# An antibody Fv against Glutaredoxin 1

Glutaredoxin 1 is a small thiol-disulfide oxidoreductase. The site considered here is mostly helical, with charged side chains lying among nonpolar ones.

Target sequence: MMIEIYGKTQCPFCDKAKQLCEREGLDFVYKQLDTDFTREDLFEQFPGARTFPQIKFDGENIGGYTELVAKLES

Starting Fv: VH: QVQLVQSGAEVKKPGASVKVSCKAFGYTFTDYHMHWVRQAPGQGLEWVGWIRPNDGGTNYAQKFQGRVTMTRDTSISTAYMELSRLRSDDTAVYYCARTKTRRLHIDIWGQGTMVTVSS VL: DIQMTQSPSSVSASVGDRVTIACRASESIVTLLNWYQQRPGKAPQLLIYAASKLQSGVPSRFSGSGSGTDFTLTINSLQPEDFATYYCQQYDLDPFTFGGGTKLEIK

Co-folded model of the target and the binder:
């Protein structure tokens, strides 16, 4: 299982996504806007994205924190 | 049948430590995370922290940081909570409770361990 | 920390009544909320998880609703075994926090 969190600074839901992965002991990678990717990269990888975080679950775009919660509860 | 069985009641003096055990039955211990929650007599519920039995990772509520240590022994499916420098306001029933790794919610509780701190 | 405010603190009701209990979070917890029943001298027992999902073995007269900050537990057609204390609890963010409880007493 691989979770990729695309986030930014000053992002409460990004912090919640990290904490959720840490609490659940899940393997994840946190990618930081303007360090690990650009806004152009984000829009190319996540068409239609309007918010942070953007999350890949095993390579698949699933949306943000709410969608990660739903995925893990299923 | 799934159950969590805790060690017996303890009476301690202020300044002492207590170590409560929680043995898991009827499921794979390392598949579930363990929480500790306490309840003072006549009061509500207060979260102490969690431990992941698989790798021993922990997180504690700030008020217990520096006084609580949670450990486990996976060979006997047992979680432990040790609380040091006990005070009279630590008198409570201490519960262990499990969560599923992928379900996030607590579903099963131990029977509780009464810890009484009195001079 | 996320504060959980539960109301009322107590309620008197009769067998057969419908009772609702409210729980409010100080910030959004999405749907990450449990409801527990606790009988005197016993450990809490899970009734509802994820705000609205009924735990296996729990009677269908129990239901939960809400999302975000406002949540409700409903007990339809109270039975004698339902007189207990009920707690809500969020599991969105550490530390996990509980409501203050609602004691349901026989009228």
């Amino acid at each position: 299982m691989m979770i990729e969190i695309y986030g930014k600074t000053q992002c409460p839901f990004c912090d919640k996504a990290k904490q959720l992965c840490e609490r659940e002991g899940l393997d994840f990678v946190y990618k930081q806007l303007d360090t690990d990717f650009t806004r152009e990269d984000l829009f190319e990888q996540f068409p239609g994205a309007r918010t942070f975080p953007q999350i890949k679950f095993d390579g698949e775009n699933i949306g943000g924190y709410t969608e990660l919660v739903a995925k893990l509860e299923s | 049948q799934v159950q969590l069985v805790q060690s017996g009641a303890e009476v301690k003096k202020p300044g002492a430590s207590v170590k409560v055990s929680c043995k898991a039955f009827g499921y794979t211990f390392t598949d579930y995370h363990m929480h500790w929650v306490r309840q003072a007599p006549g009061q509500g519920l207060e979260w102490v922290g969690w431990i992941r039995p698989n790798d021993g990772g922990t997180n504690y509520a700030q008020k217990f940081q520096g006084r609580v240590t949670m450990t486990r022994d996976t060979s006997i499916s047992t979680a432990y909570m040790e609380l040091s420098r006990l005070r009279s306001d630590d008198t409570a029933v201490y519960y262990c409770a499990r969560t599923k790794t992928r379900r996030l919610h607590i579903d099963i509780w131990g029977q509780g361990t009464m810890v009484t701190v009195s001079s | 920390d996320i504060q959980m405010t539960q109301s009322p603190s107590s309620v008197s009701a009769s067998v057969g009544d419908r009772v609702t209990i409210a729980c409010r979070a100080s910030e959004s917890i999405v749907t990450l909320l449990n409801w527990y029943q606790q009988r005197p001298g016993k450990a809490p027992q899970l009734l509802i998880y994820a705000a609205s999902k009924l735990q296996s073995g729990v009677p269908s007269r129990f239901s939960g609703s809400g999302s975000g900050t406002d949540f409700t537990l409903t007990i339809n057609s109270l039975q004698p075994e339902d007189f207990a204390t009920y707690y809500c609890q969020q599991y969105d963010l550490d530390p996990f926090t509980f409501g203050g409880g609602t004691k349901l007493e026989i009228k």

Binder residues carry H: or L: for the heavy or light chain, target residues have no prefix, and numbering is sequential along each chain. Nothing here is measured: a model predicts the structures, and its scoring of their interfaces gives every outcome. Each mutant is built from and compared with the baseline, the best design so far.

## CDR-L3 and its neighbours around R23

The first mutant combines H:R52Q, L:Y91H and L:D92M, and it ranks far lower than the starting design. In the baseline, H:R52 of CDR-H2 hydrogen-bonds to the backbone of E22 and rests against G25. In CDR-L3, L:Y91 hydrogen-bonds to E73 and, through its backbone, to R23, while L:D92 forms a salt bridge with K16 and a hydrogen bond with Y65. The model cannot place the mutant reliably, so its contacts are unknown, and no single edit can be blamed.

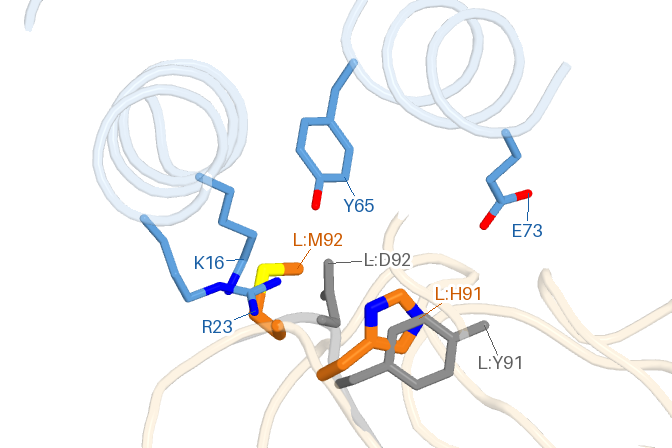
L:D92M and L:Y91H with K16, R23, Y65 and E73, showing old side chains in gray, new ones in orange and target residues in blue. In every panel, a dashed line is a polar contact in that particular model; the description keeps to bonds found in a majority of the models.

With L:F96D, predicted binding is much weaker. The phenylalanine, in CDR-L3, lies against R23. Aspartate might in principle pair with that arginine, but no dependable complex emerges. Arginine also offers a hydrocarbon stem and a flat cationic head, and an aromatic ring probably suits these better from this position.

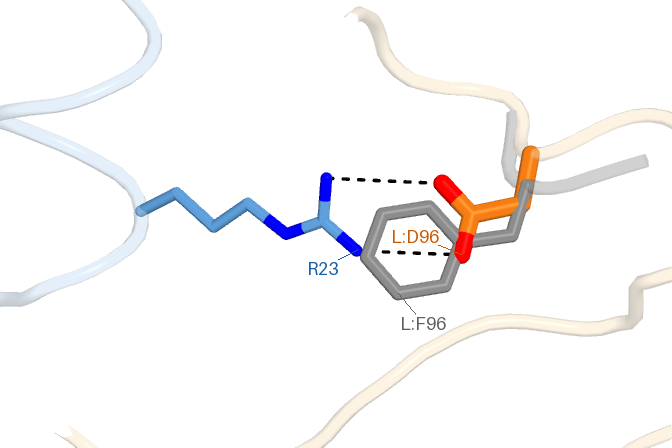
L:F96D beside the target's R23.

Combining H:L104Y, L:L32K and L:F96D gives a mutant that is far inferior by the score. H:L104 of CDR-H3 normally nestles among L20, E24 and E73, and L:L32 of CDR-L1 covers V69. The edits bring bulk or charge to these contacts, and the resulting arrangement is uncertain. Since L:F96D causes a large drop alone, little can be concluded about its companions.

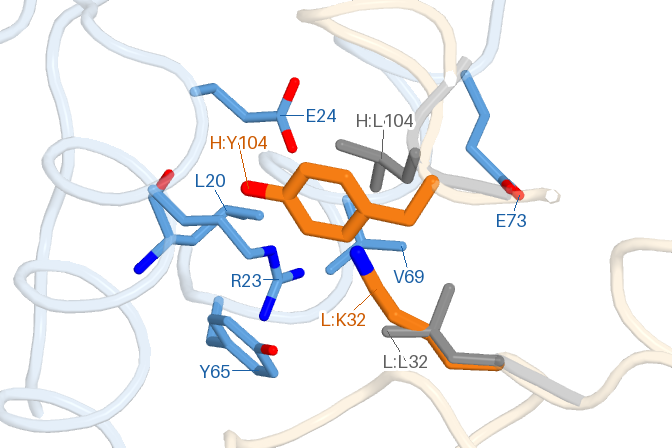
H:L104Y and L:L32K, superimposed on the baseline pose, with L20, R23, E24, Y65, V69 and E73.

H:R52W is predicted to diminish binding sharply. Arginine is long and flexible, and well suited to donating a hydrogen bond to the E22 backbone. The rigid indole probably cannot present its donor in the same place, although the mutant's structure is too uncertain to show this.

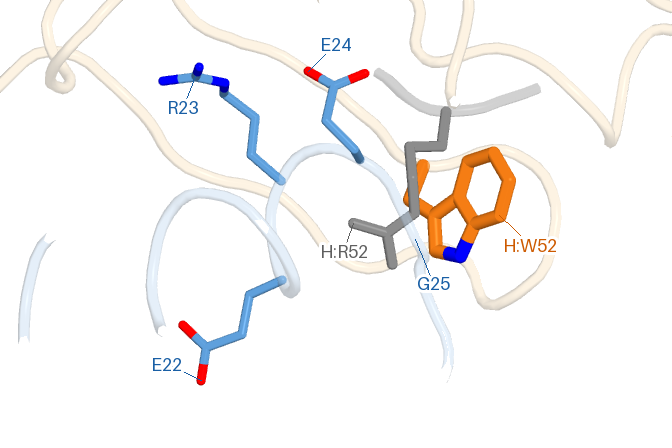
H:R52W with E22, R23, E24 and G25.

L:Y91F ranks lower, though the drop is smaller than the preceding ones. Phenylalanine retains the ring and backbone of tyrosine but lacks the hydroxyl that bonds to E73. The model no longer settles on a binding mode, and because only the hydroxyl is removed, that hydrogen bond appears to matter.

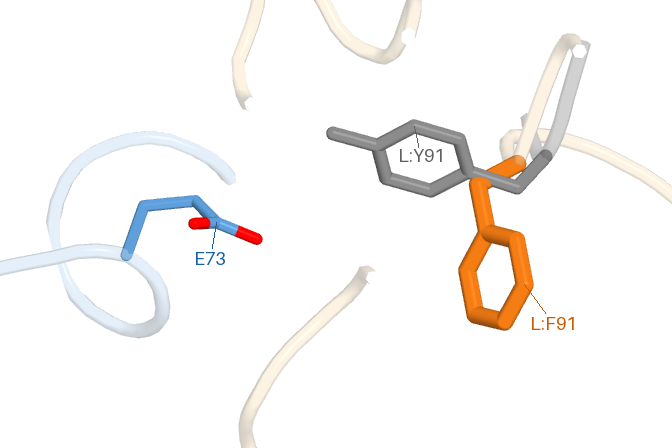
L:Y91F beside the target's E73.

## The flanks, from K16 and Y65 to E22 and M1

Together, L:V30Q, L:L93Q and L:D94E make the Fv far less likely to bind, by the model. In the baseline, L:V30 of CDR-L1 leans on Y65, and L:L93 only grazes K16, Q19 and R23. L:D94 forms a salt bridge with R23 and bonds to Q19 through its own backbone. Two nonpolar side chains become polar and an acid lengthens. Any of these changes could be responsible, and there is no reliable structure to separate them.

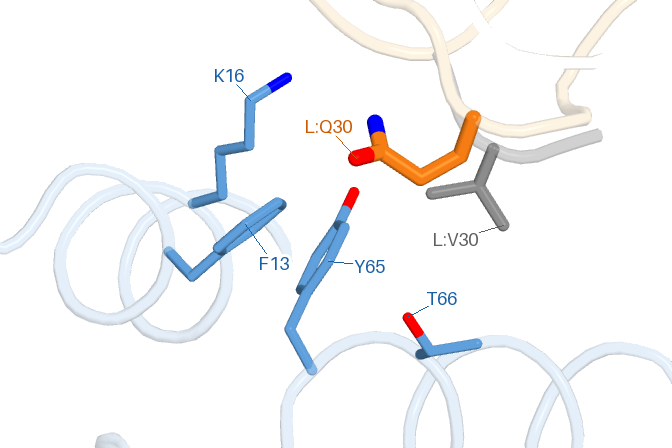
L:V30Q with F13, K16, Y65 and T66.

H:R52T is far inferior by the score. Threonine can donate a hydrogen bond, but it is probably too short to reach the E22 backbone, and the model finds no convincing placement. With both a large and a small replacement faring badly, the position seems to depend on arginine's reach, its charge, or both.

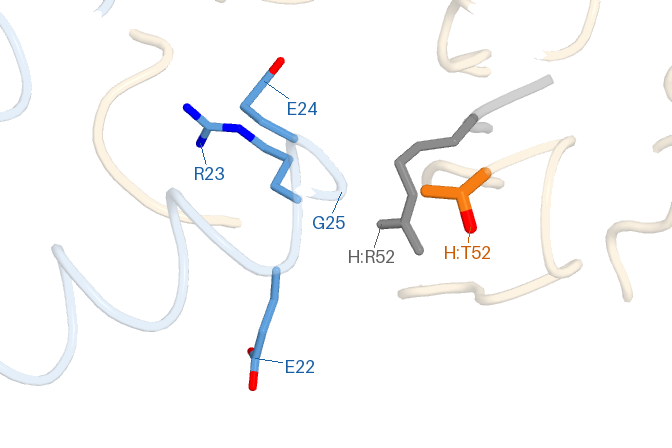
H:R52T with E22, R23, E24 and G25.

For H:W50V, H:R52Y and L:D92F in combination, predicted binding is much weaker. The edits remove the CDR-H2 indole that lies against R23, the arginine that bonds to E22, and the carboxylate that engages K16 and Y65. Phenylalanine could conceivably stack with Y65, but it cannot form a salt bridge. The new contacts are unresolved, as is each edit's share of the loss.

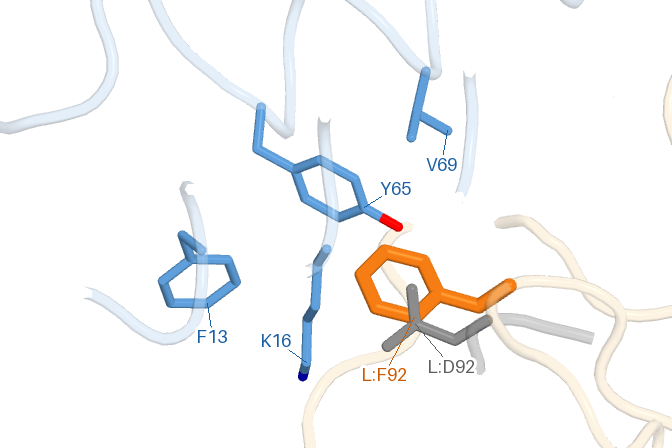
L:D92F with F13, K16, Y65 and V69.

The mutant carrying H:R52S, H:R102K and L:Y91S ranks far lower. H:R102 of CDR-H3 touches M1 in the baseline, and lysine preserves its charge. The serines are more drastic changes, shortening side chains that reach E22 and E73. The earlier single edits make them the likelier culprits, but this poorly defined complex cannot clear the lysine.

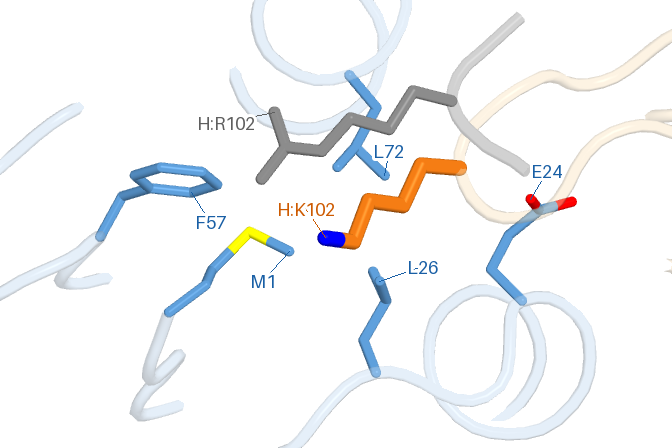
H:R102K with M1, E24, L26, F57 and L72.

## The light chain between E73 and K16

L:A50P is predicted to diminish binding. This CDR-L2 alanine only brushes E73, so its contacts do little to explain the result, and the mutant cannot be positioned with confidence. Proline restricts the backbone and removes an amide hydrogen, which may distort the loop. The starting design is still the baseline.

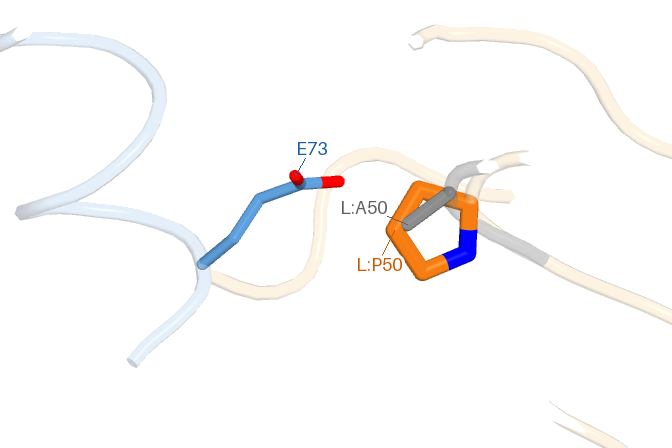
L:A50P beside the target's E73.

With L:D92E, predicted binding is stronger, and this mutant becomes the baseline. Glutamate keeps the packing and salt bridge with K16 and the hydrogen bond to Y65. It also lies against Y65 and bonds to R23 through its own backbone. Elsewhere, H:H105 gains a hydrogen bond to E73 and L:K53 gains one to the E73 backbone, while backbone hydrogen bonds from L:S28 to K16 and from L:D94 to Q19 disappear. The extra methylene seems to let the Fv settle differently without giving up the charge pair.

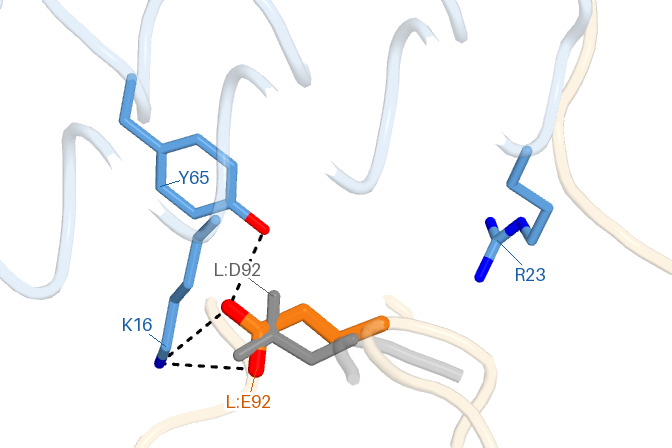
L:D92E with K16, R23 and Y65.

On this baseline, L:Y91R ranks far lower. The tyrosine now presses against E73 as well as hydrogen-bonding to it. Arginine offers a complementary charge, yet yields no trustworthy complex. Taken with L:Y91F, this suggests that E73 is best met by a hydroxyl held on a rigid ring.

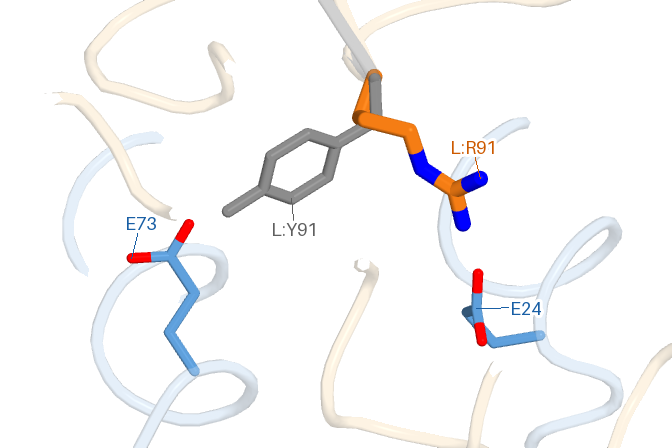
L:Y91R with E24 and E73.

## The heavy chain around R23 and E24

H:T99H is superior by the score and is carried forward with L:D92E. The threonine, in CDR-H3, makes no consistent contact with the target, whereas histidine reaches E24, rests against it and forms a hydrogen bond. The gain plausibly comes from giving this carboxylate a donor at a position with no steady contact to lose.

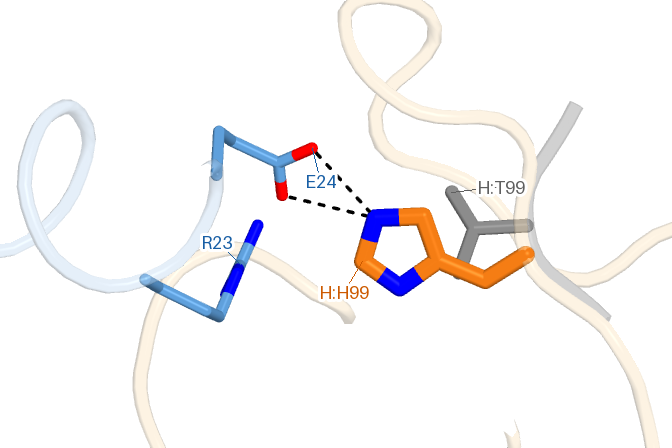
H:T99H with R23 and E24.

H:W50Q leaves predicted binding essentially unchanged and is not kept. Tryptophan's packing against R23 dwindles to a glancing touch, and L:L32 loses its packing against E73. Meanwhile H:R52 gains a hydrogen bond to the R23 backbone, H:H105 settles against E73, and H:H33 switches its hydrogen bond from the backbone of R23 to that of E24. These adjustments may offset the missing ring.

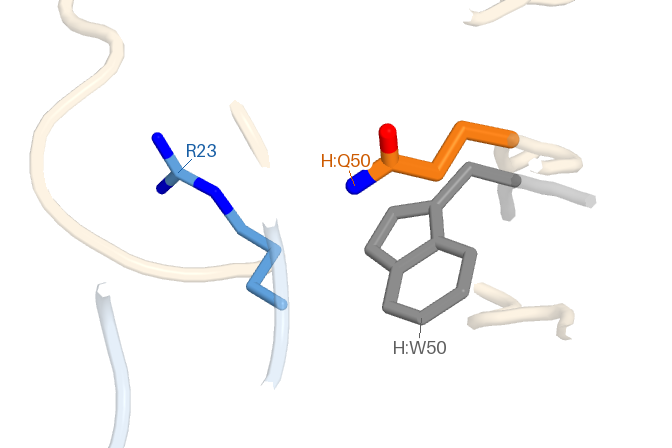
H:W50Q beside the target's R23.

H:L104Y, now on its own, is far less likely to bind, by the model. Tyrosine contacts the same residues as the baseline leucine, namely L20, E24, L72 and E73, and the only contact lost is between L:V30 and Y65. That hardly explains so large a drop. One possibility is that the bigger, more polar side chain fits poorly between the target leucines and displaces the Fv a little.

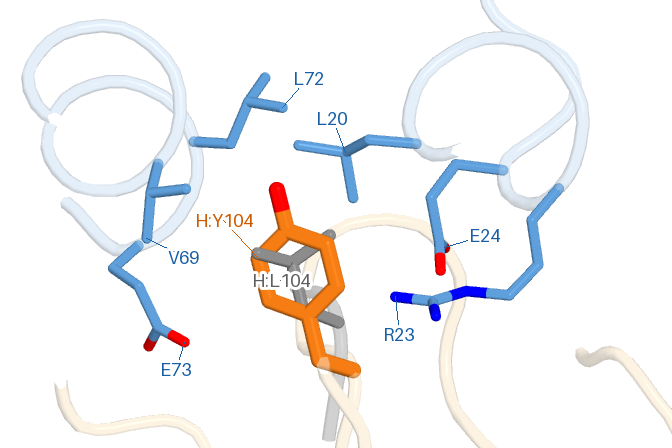
H:L104Y with L20, R23, E24, V69, L72 and E73.

## The rim at CDR-H3 and CDR-L1

The combination of H:T101I, L:S28G and L:T31I is predicted to boost binding, and all three edits join the baseline. H:I101 skims E24, as the threonine does, and also L26. L:G28 stays in marginal contact with K16, and L:I31 lightly touches V69 where threonine has no steady partner. H:H33 moves its hydrogen bond from the R23 backbone to the E24 backbone and H:H105 gains packing against E73, while H:R102 loses packing against L26 and L:L32 against E73. Added nonpolar surface or a more flexible CDR-L1 may help, but the edited residues make only faint contacts, and none can be credited individually.

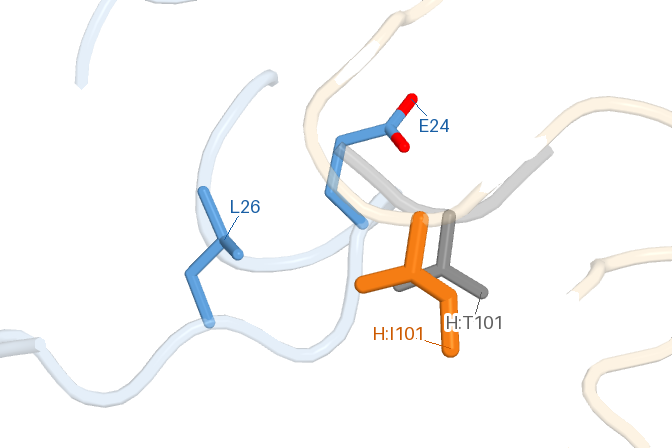
H:T101I with E24 and L26.

## The interface as a whole

The best design carries H:T99H, H:T101I, L:S28G, L:T31I and L:D92E. It ranks far higher than the start, and its interface is predicted with confidence.

Final Fv: VH: QVQLVQSGAEVKKPGASVKVSCKAFGYTFTDYHMHWVRQAPGQGLEWVGWIRPNDGGTNYAQKFQGRVTMTRDTSISTAYMELSRLRSDDTAVYYCARHKIRRLHIDIWGQGTMVTVSS VL: DIQMTQSPSSVSASVGDRVTIACRASEGIVILLNWYQQRPGKAPQLLIYAASKLQSGVPSRFSGSGSGTDFTLTINSLQPEDFATYYCQQYELDPFTFGGGTKLEIK

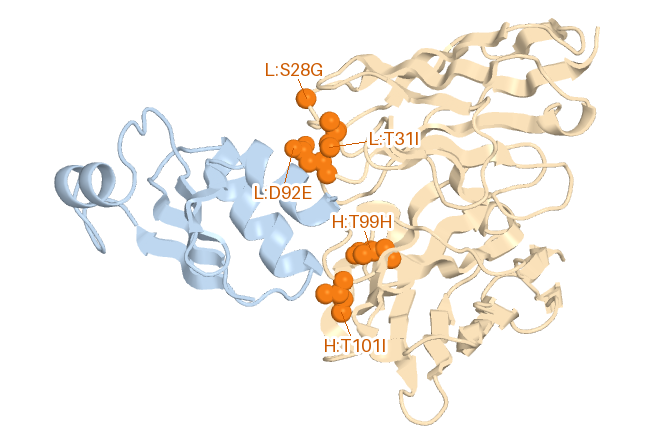
The final complex, with the target in pale blue, the binder in pale orange and side chains that differ from the start as orange spheres.

The predictions favor a binder that meets each central charge of this site with a side chain of suitable reach. K16 takes acids at L:E27 and L:E92, with glutamate preferred to aspartate at the latter. R23 takes a salt bridge from L:D94 and an aromatic face from L:F96, while its other aromatic partner, H:W50, can give way to glutamine. The target's glutamates take hydrogen-bond donors: H:H99 for E24, L:Y91 and H:H105 for E73, and H:R52 for the E22 backbone.

The nonpolar patches are covered by aliphatic side chains, with H:L104 against L20 and L72, L:V30 against Y65 and V69, and L:L32 against V69. At the rim, the two isoleucines and the glycine are favored as a set.

The predictions argue against replacing H:R52 or L:Y91, enlarging H:L104 to tyrosine, or putting proline in place of L:A50. They also disfavor trading the ring of L:F96 or L:Y91 for a charge opposite to that of its target partner. The single edits that raise predicted binding either extend a side chain while preserving its chemistry or add a contact from a previously unengaged position.